Our target was the DUF4365 domain-containing protein from Ideonella.

Here is its sequence: MCALTLCNTTAHFVHVLVTKGEQMLARLPPHGTLRLPWGEQLPDDGTDFTVVAVIGGHTTGALVLSDRQAVISVRAGEWPGCYELELG

And here is the starting antibody Fv: VH: EVQLVESGGGLVKPGGSLRLSCAASGFTFDDYIMHWVRQTPEKRLEWVATISNLGNGRYFPDSVKGRFTISRDNAKNSLYLQMNSLRAEDTAVYYCARLNTTQVLIDKPDGDVWGQGTTVTVSS VL: DIVMTQTPLSLSVTPGQPASISCKSSQRLLEFYGYTFFNWYLQKPGQSPQLLIYYASKRYSGVPDRFSGSGSGTDFTLKISRVEAEDVGVYYCMQMEYLPLTFGGGTKVEIK

Computed backbone of the complex, before any changes:
């Protein structure tokens, strides 16, 4: 059974949101990892959906996902107070 | 049935060390971050440590940082707390806990699971 | 650190009468799409803490409907509409929004 792994590589709590419908997908504690099985809280039919992460009031750029991805991570960006959501 | 069972408590002198263990059963252990929470003789509850699913994130309050370490063995469904340089104020009942922190943010959370606790007494 | 202040420290209640417990946080707890990461626990004599209320207002499975939680921001309240003998114990609030995780000091509820 395939799952999407969410990785928080920051020292902050991170909230991952599905932008369509404005629904919280997950909350990640500092350096936390969460596996979300496809076909439960996530679609498993190849349908694309868009997520963002929120850290301390800052929102990352959006990432389009489908059931082909295995891992997404939140990390600090190049500048202080900047964060990025990326594949892998 | 979901269960956490602590062991390893006892009487120890100040400056001593003690290692607590927690055996988990009834759930997929490596899906959850895990915590240690202690209850002092005055009945205050204090968070003591958190460890991430894979063990690469470990967090402590200032009161125990540098003296306690937390670890897990996911193959054995086990959580550990190594306590060094123990002080009288570390006297408490220590609980292993799974707190409702993850995947149920959209709907009903998995419940909290607390062990029965193990008593640590630090006394000369 | 977020200090969670509970009042009263203890409560002596005639059976069948209501009880109310306040918990105030030293910082505003943020709401994320209707979710405030704030819980109420009951520790009955000789037992470990058990979850009563999560997300500030949601009763956990099996908790009687005489328990209700409310509040937001800095002010949170637990109410027991009719206190029964099995409700005796120490009640704790906890915030899970920020590390360190912090608990209130506890409110002891007794039957008089």
């Amino acid at each position: 059974m395939c799952a999407l792994t969410l990785c928080n590589t920051t020292a902050h709590f991170v909230h991952v949101l599905v932008t369509k419908g404005e629904q919280m997908l997950a909350r990640l504690p500092p350096h936390g990892t969460l596996r979300l099985p496809w076909g439960e809280q996530l679609p498993d039919d190849g349908t694309d959906f868009t997520v963002v992460a929120v850290i301390g009031g800052h929102t990352t750029g959006a990432l389009v996902l489908s059931d082909r991805q295995a891992v997404i991570s939140v990390r600090a960006g190049e500048w202080p107070g900047c964060y990025e959501l990326e594949l892998g | 049935e979901v269960q956490l069972v602590e062991s390893g408590g006892g009487l120890v002198k100040p400056g001593g060390s003690l290692r607590l263990s927690c055996a988990a059963s009834g759930f997929t252990f490596d899906d959850y971050i895990m915590h240690w929470v202690r209850q002092t003789p005055e009945k205050r509850l204090e968070w003591v440590a958190t460890i991430s699913n894979l063990g690469n994130g470990r967090y402590f309050p200032d009161s125990v940082k540098g003296r306690f370490t937390i670890s897990r063995d996911n193959a054995k469904n086990s959580l550990y707390l190594q306590m060094n340089s123990l002080r009288a104020e570390d006297t408490a009942v220590y609980y292993c806990a799974r707190l409702n922190t993850t995947q149920v943010l959209i709907d009903k959370p998995d419940g909290d699971v607390w062990g029965q606790g193990t008593t640590v007494t630090v006394s000369s | 650190d977020i200090v969670m202040t509970q009042t009263p420290l203890s409560l002596s209640v005639t059976p069948g009468q209501p009880a109310s417990i306040s918990c105030k946080s030293s910082q505003r707890l943020l709401e994320f799409y209707g979710y405030t990461f704030f819980n109420w626990y009951l520790q009955k004599p000789g037992q470990s803490p058990q979850l009563l209320i999560y997300y500030a207002s949601k009763r956990y499975s099996g908790v009687p409907d005489r328990f209700s939680g409310s509040g937001s921001g800095t002010d949170f309240t637990l109410k027991i509409s009719r206190v029964e003998a099995e409700d005796v114990g120490v009640y704790y609030c906890m915030q899970m929004e920020y590390l360190p995780l912090t608990f209130g000091g506890g409110t002891k509820v007794e039957i008089k």

Everything said here about structures and binding comes from computational prediction, and none of it was measured.

In the first round we tried heavy L54K, numbering sequentially along each chain, and binding to the target held steady, per the model. Heavy Leu54, in CDR-H2, had only grazed target Thr33, and the lysine found no lasting partner. Elsewhere, light Tyr35 and Phe37 picked up target Met24, while heavy Ile106 let go of target Leu25. The leucine seemed to offer little to lose at this stage. The starting sequence remained our working design.

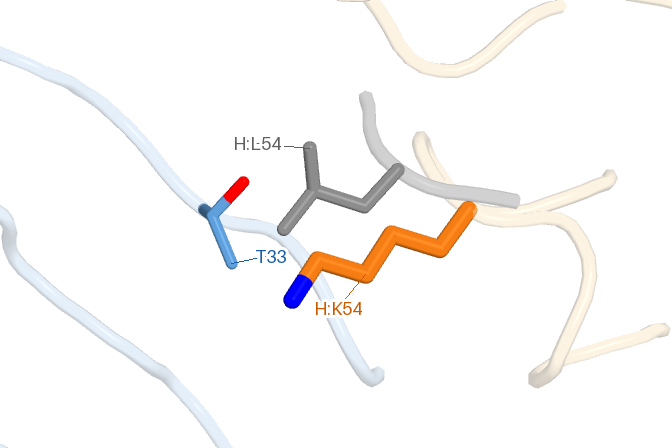
Heavy L54K is shown near target Thr33, with the old side chain in gray, the new one in orange and the target residue in blue. Each close-up shows one of several predicted models, with close polar atoms joined by dashes; the description keeps to bonds found in a majority of the models.

For the heavy G57Q variant, predicted affinity fell relative to the working design. This CDR-H2 glycine had lightly touched target His31. With glutamine there, the complex could not be placed with confidence, so we had no new contacts to interpret. Glycine allows tight turns that other residues strain to make, and the loop may have needed that freedom. We kept the glycine.

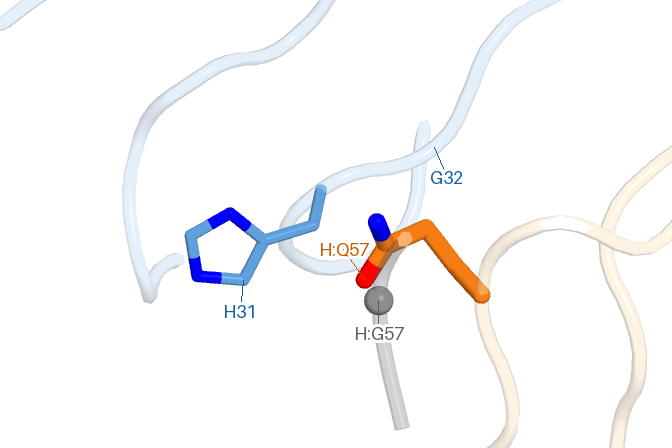
Heavy G57Q is shown with target His31 and Gly32.

When light Y98E was introduced into the working design, predicted binding improved greatly. Yet the tyrosine, in CDR-L3, had only brushed target Phe13, and the glutamate did the same. A large aromatic ring had given way to a negative charge at the fringe of the interface, and the contacts did not explain why that mattered so much. Light Glu98 was carried forward.

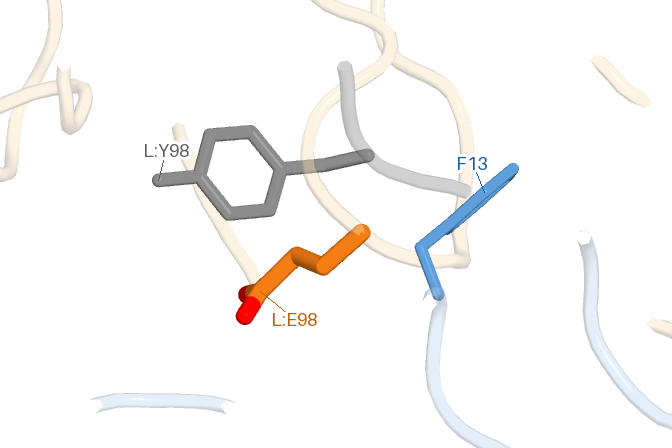
Light Y98E is shown beside target Phe13.

Next we tried heavy V104G, and modelled binding rose. The valine, in CDR-H3, had rested against target Met24. Glycine instead made a hydrogen bond from its own backbone to that of target Arg27. Heavy Thr101 and light Glu97 also gained backbone hydrogen bonds to that arginine, and heavy Leu105 settled against target Leu36. Removing a branched side chain probably let the loop lie close enough to the target strand to pair with it. This edit joined light Y98E in the working design.

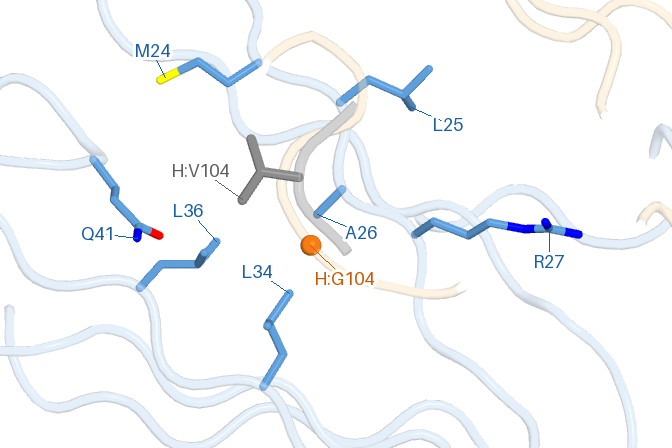
Heavy V104G is shown with the target stretch from Met24 to Arg27, along with Leu34, Leu36 and Gln41.

For the heavy I106F variant, computed affinity stayed level. Heavy Ile106, further along CDR-H3, lay against target Leu25, Ala26 and Arg27, with a hydrogen bond between its backbone and that of Leu25. Phenylalanine preserved all of this and also reached target His15. Either hydrophobic side chain apparently covered the strand well enough, and the extra contact brought no clear benefit. Isoleucine stayed.

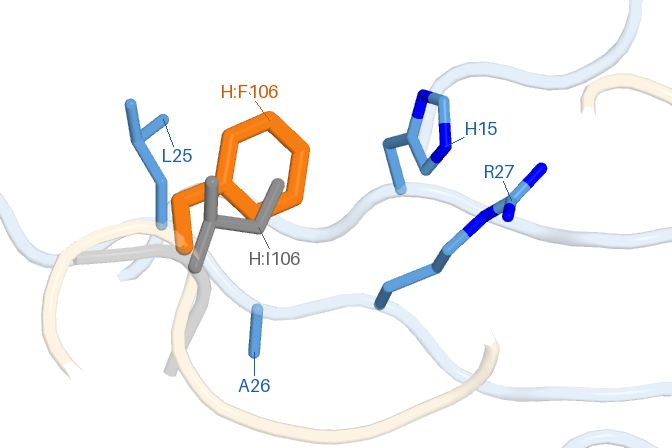
Heavy I106F is shown with target His15, Leu25, Ala26 and Arg27.

When light Y35K went into the working design, predicted binding declined. The CDR-L1 tyrosine had scarcely reached target Leu25, whereas the lysine leaned on target Met24, and light Tyr33 gained contacts with target Glu22, Gln23 and Met24. But look at what happened in CDR-H3. Heavy Thr101 and Gly104 lost their hydrogen bonds to target Arg27, and heavy Gln103 came off target Pro29. The new packing was probably a poor trade for those anchors, and the edit was left behind.

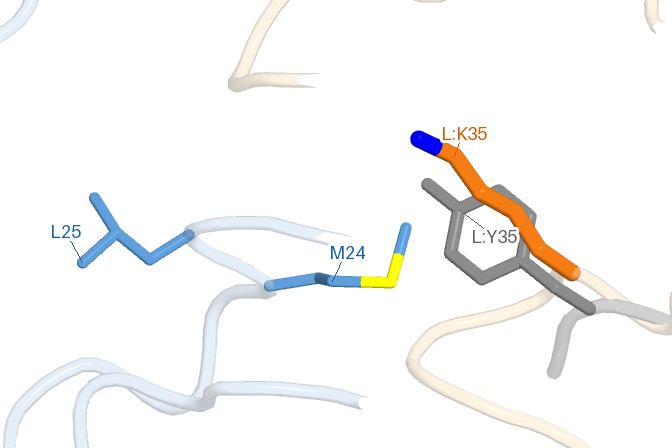
Light Y35K is shown with target Met24 and Leu25.

We then tried heavy I33Y, and binding dropped sharply, per the model. The isoleucine, in CDR-H1, had sat against target Pro29. Tyrosine still met that proline and reached target Gly32 too, but the antibody shifted on the target. In CDR-H2, heavy Ser52 lost target His31, heavy Asn53 lost its hydrogen bond to the backbone of target Thr33, and heavy Tyr59 lost target Ala11. The ring was likely too bulky to fit without dislodging the neighboring loop. The working design was unchanged.

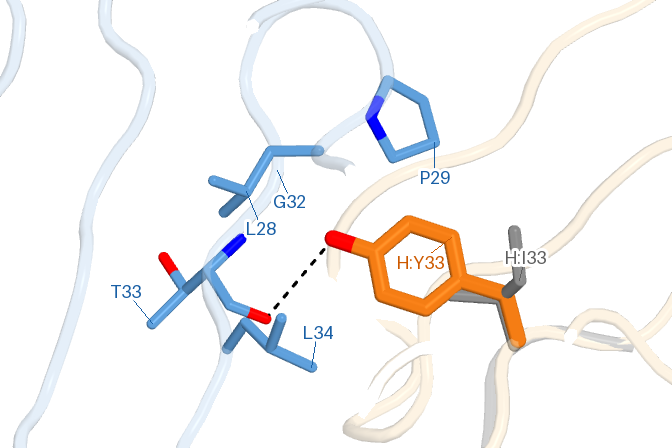
Heavy I33Y is shown with target Leu28, Pro29, Gly32, Thr33 and Leu34, with the old binder overlaid on the new pose.

For the heavy I33T variant, predicted affinity rose. Threonine kept the contact that isoleucine had made with target Pro29, and heavy Leu54 now nestled against target Thr33. Threonine branches close to the backbone, as isoleucine does, but is smaller and more polar. Taken with the tyrosine result, this suggested that a compact side chain could hold the proline while leaving CDR-H2 room to approach. Heavy Thr33 became part of the working design.

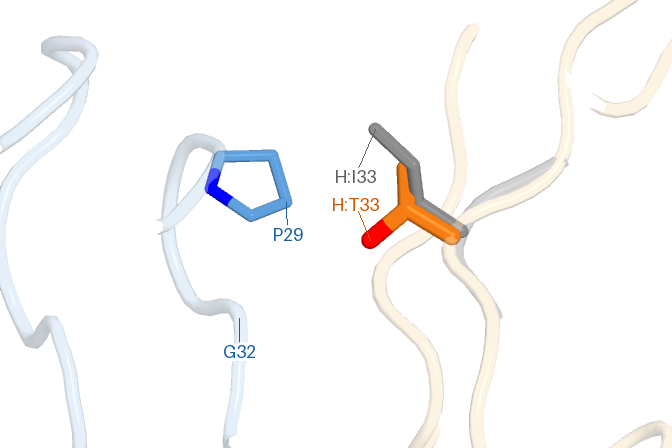
Heavy I33T is shown with target Pro29 and Gly32.

When light L99Y was introduced, modelled binding weakened. The leucine, in CDR-L3, had pressed against target Phe13 and Pro30, and tyrosine kept both partners. The losses lay elsewhere: heavy Thr33 parted from target Pro29, heavy Tyr59 from target Ala11, and light Phe32 from target Leu17. The longer, stiffer side chain may have propped the surfaces slightly apart. We stayed with leucine.

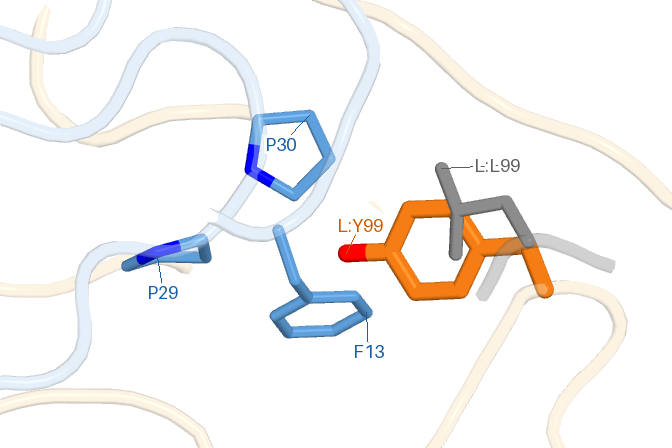
Light L99Y is shown with target Phe13, Pro29 and Pro30.

In the next round we tried light F32Y, and predicted binding held steady. This CDR-L1 phenylalanine had covered target His15, Leu17, Leu25 and Val54, while tyrosine retained only His15. The contact with target Ala26 also passed from heavy Ile106 to heavy Leu105. You might expect a penalty for leaving such a hydrophobic patch, and the contacts did not explain why none appeared. Phenylalanine remained.

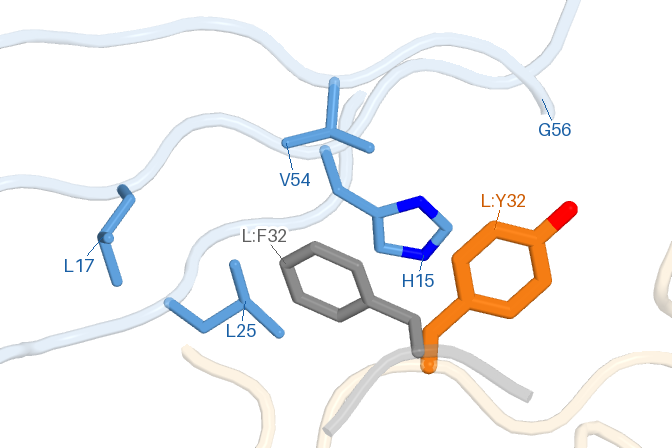
Light F32Y is shown with target His15, Leu17, Leu25, Val54 and Gly56.

For the heavy L105F variant, computed affinity stayed level with the working design. The CDR-H3 leucine had touched target Met24, Leu36 and Gln41. Phenylalanine kept the latter two, while heavy Asn53 stopped packing against target Thr33. This patch appeared to accept a larger hydrophobic group without rewarding it, so leucine was retained.

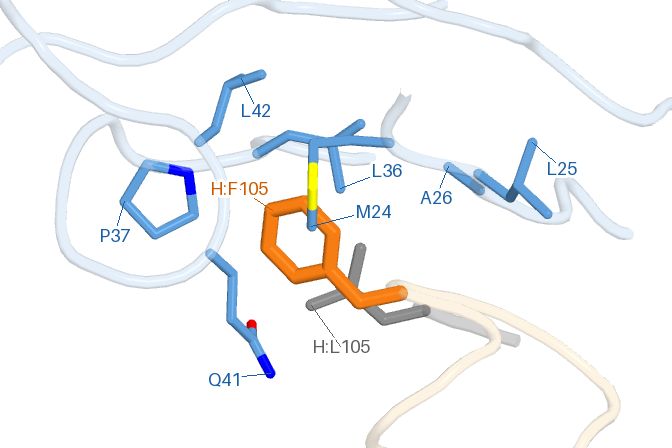
Heavy L105F is shown among target residues including Met24, Leu36 and Gln41.

When heavy L105K was introduced, predicted binding declined. Lysine held none of the leucine's partners and found no stable replacement. Heavy Gly104 lost its backbone bond to target Arg27, heavy Gln103 left target Pro29, and heavy Thr102 moved from target Phe13 to Arg27. New contacts, from heavy Ile106 to target Met24 and light Tyr33 to target Glu22, evidently did not compensate. Since leucine and phenylalanine both served, the likely problem was placing a charge where nonpolar packing had held the loop down. We did not keep it.

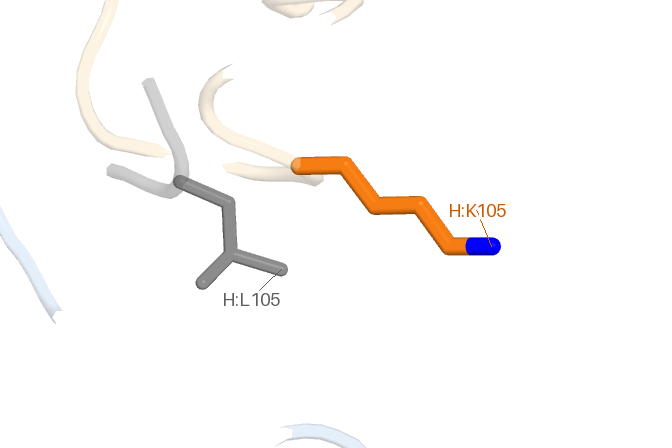
Heavy L105K is shown with the old binder overlaid on the new pose and no target residue near enough to draw.

We tried heavy D30N, and binding was about the same, per the model. Neither aspartate nor asparagine made a persistent target contact from this CDR-H1 position, although heavy Asn53 lost its packing against target Thr33. The negative charge seemed to matter little here, and aspartate stayed.

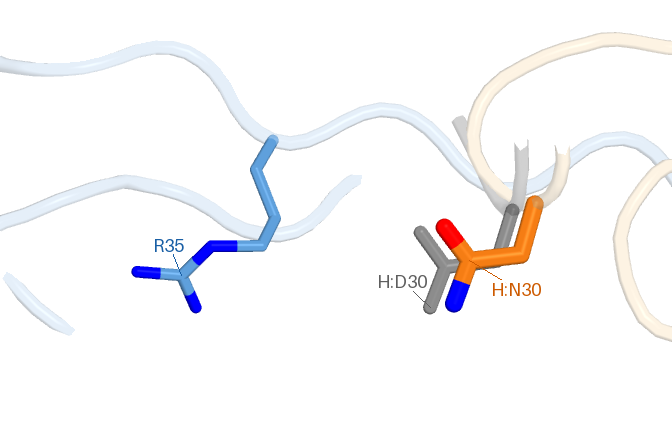
Heavy D30N is shown with target Arg35.

For the heavy T102A variant, predicted affinity stayed level. The CDR-H3 threonine had rested on target Phe13, while alanine only skimmed target Phe13, Arg27, Leu28 and Pro29. Perhaps the loss was cheap because light Leu99 and Leu101 also covered that ring in the working design. Threonine was retained.

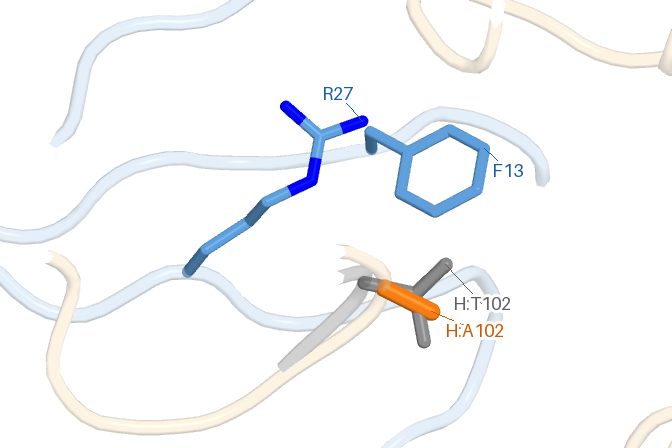
Heavy T102A is shown with target Phe13 and Arg27.

When light L30V went in, modelled binding held steady. The CDR-L1 leucine had reached Gly56 in a target loop, and the shorter valine made no lasting contact. That touch was probably a minor part of the interface. The working design kept its leucine.

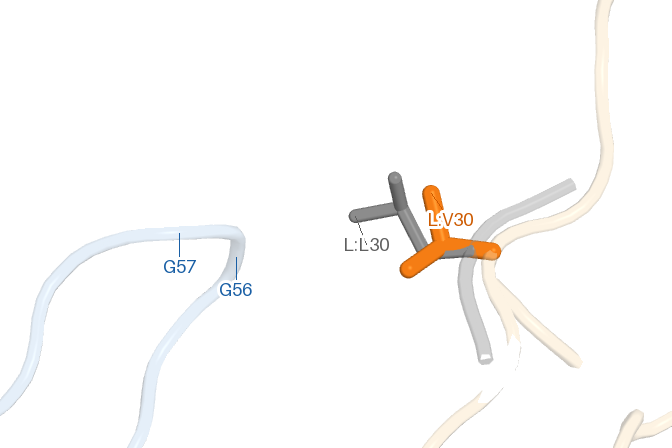
Light L30V is shown with target Gly56 and Gly57.

We tried light E97W, and predicted binding was essentially unchanged. The CDR-L3 glutamate had hydrogen-bonded to target Arg27 through its backbone. Tryptophan preserved that bond and added a contact with target His15. A backbone bond can survive a very different side chain, which may explain the tolerance. With no clear gain, glutamate stayed.

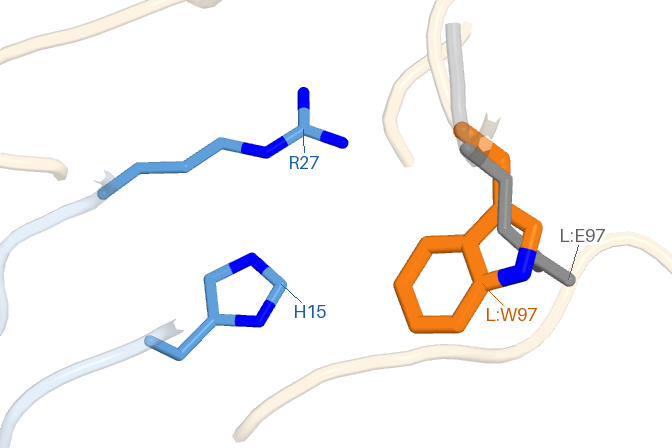
Light E97W is shown with target His15 and Arg27.

The best design overall therefore carried heavy I33T + heavy V104G + light Y98E. It was predicted to bind far better than the start, and its interface was modelled with confidence.

Here is its sequence: VH: EVQLVESGGGLVKPGGSLRLSCAASGFTFDDYTMHWVRQTPEKRLEWVATISNLGNGRYFPDSVKGRFTISRDNAKNSLYLQMNSLRAEDTAVYYCARLNTTQGLIDKPDGDVWGQGTTVTVSS VL: DIVMTQTPLSLSVTPGQPASISCKSSQRLLEFYGYTFFNWYLQKPGQSPQLLIYYASKRYSGVPDRFSGSGSGTDFTLKISRVEAEDVGVYYCMQMEELPLTFGGGTKVEIK

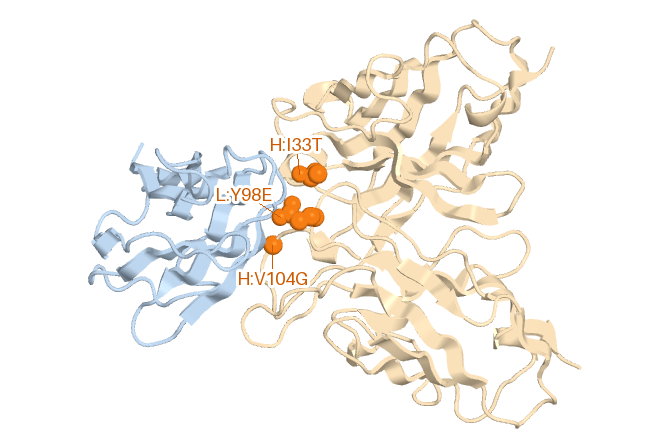
The whole final complex is shown with the target in pale blue, the binder in pale orange and the side chains that differ from the start as orange spheres.

So what did this target want from a binder? The predictions favored a CDR-H3 lying along the target strand from Met24 to Arg27. That meant glycine at heavy 104 for backbone pairing, leucine or phenylalanine at heavy 105 against target Leu36, and isoleucine or phenylalanine at heavy 106 over target Leu25. The backbones of light 96 and 97 also held target Arg27.

Around the target loop at Pro29 and Pro30, they favored a compact threonine at heavy 33, glycine at heavy 57 and leucine at light 99. Heavy Asn53 and Tyr59 supplied hydrogen bonds nearby, though neither was varied. They also preferred tyrosine to lysine at light 35, accepted phenylalanine or tyrosine at light 32, and strongly preferred glutamate to tyrosine at light 98, for reasons the contacts left open.

The things to avoid, on these predictions, were bulky tyrosines at heavy 33 and light 99, lysines at heavy 105 and light 35, and glutamine at heavy 57. An added contact was no guarantee of better predicted binding, least of all when it came at the expense of the backbone hydrogen bonds to the target.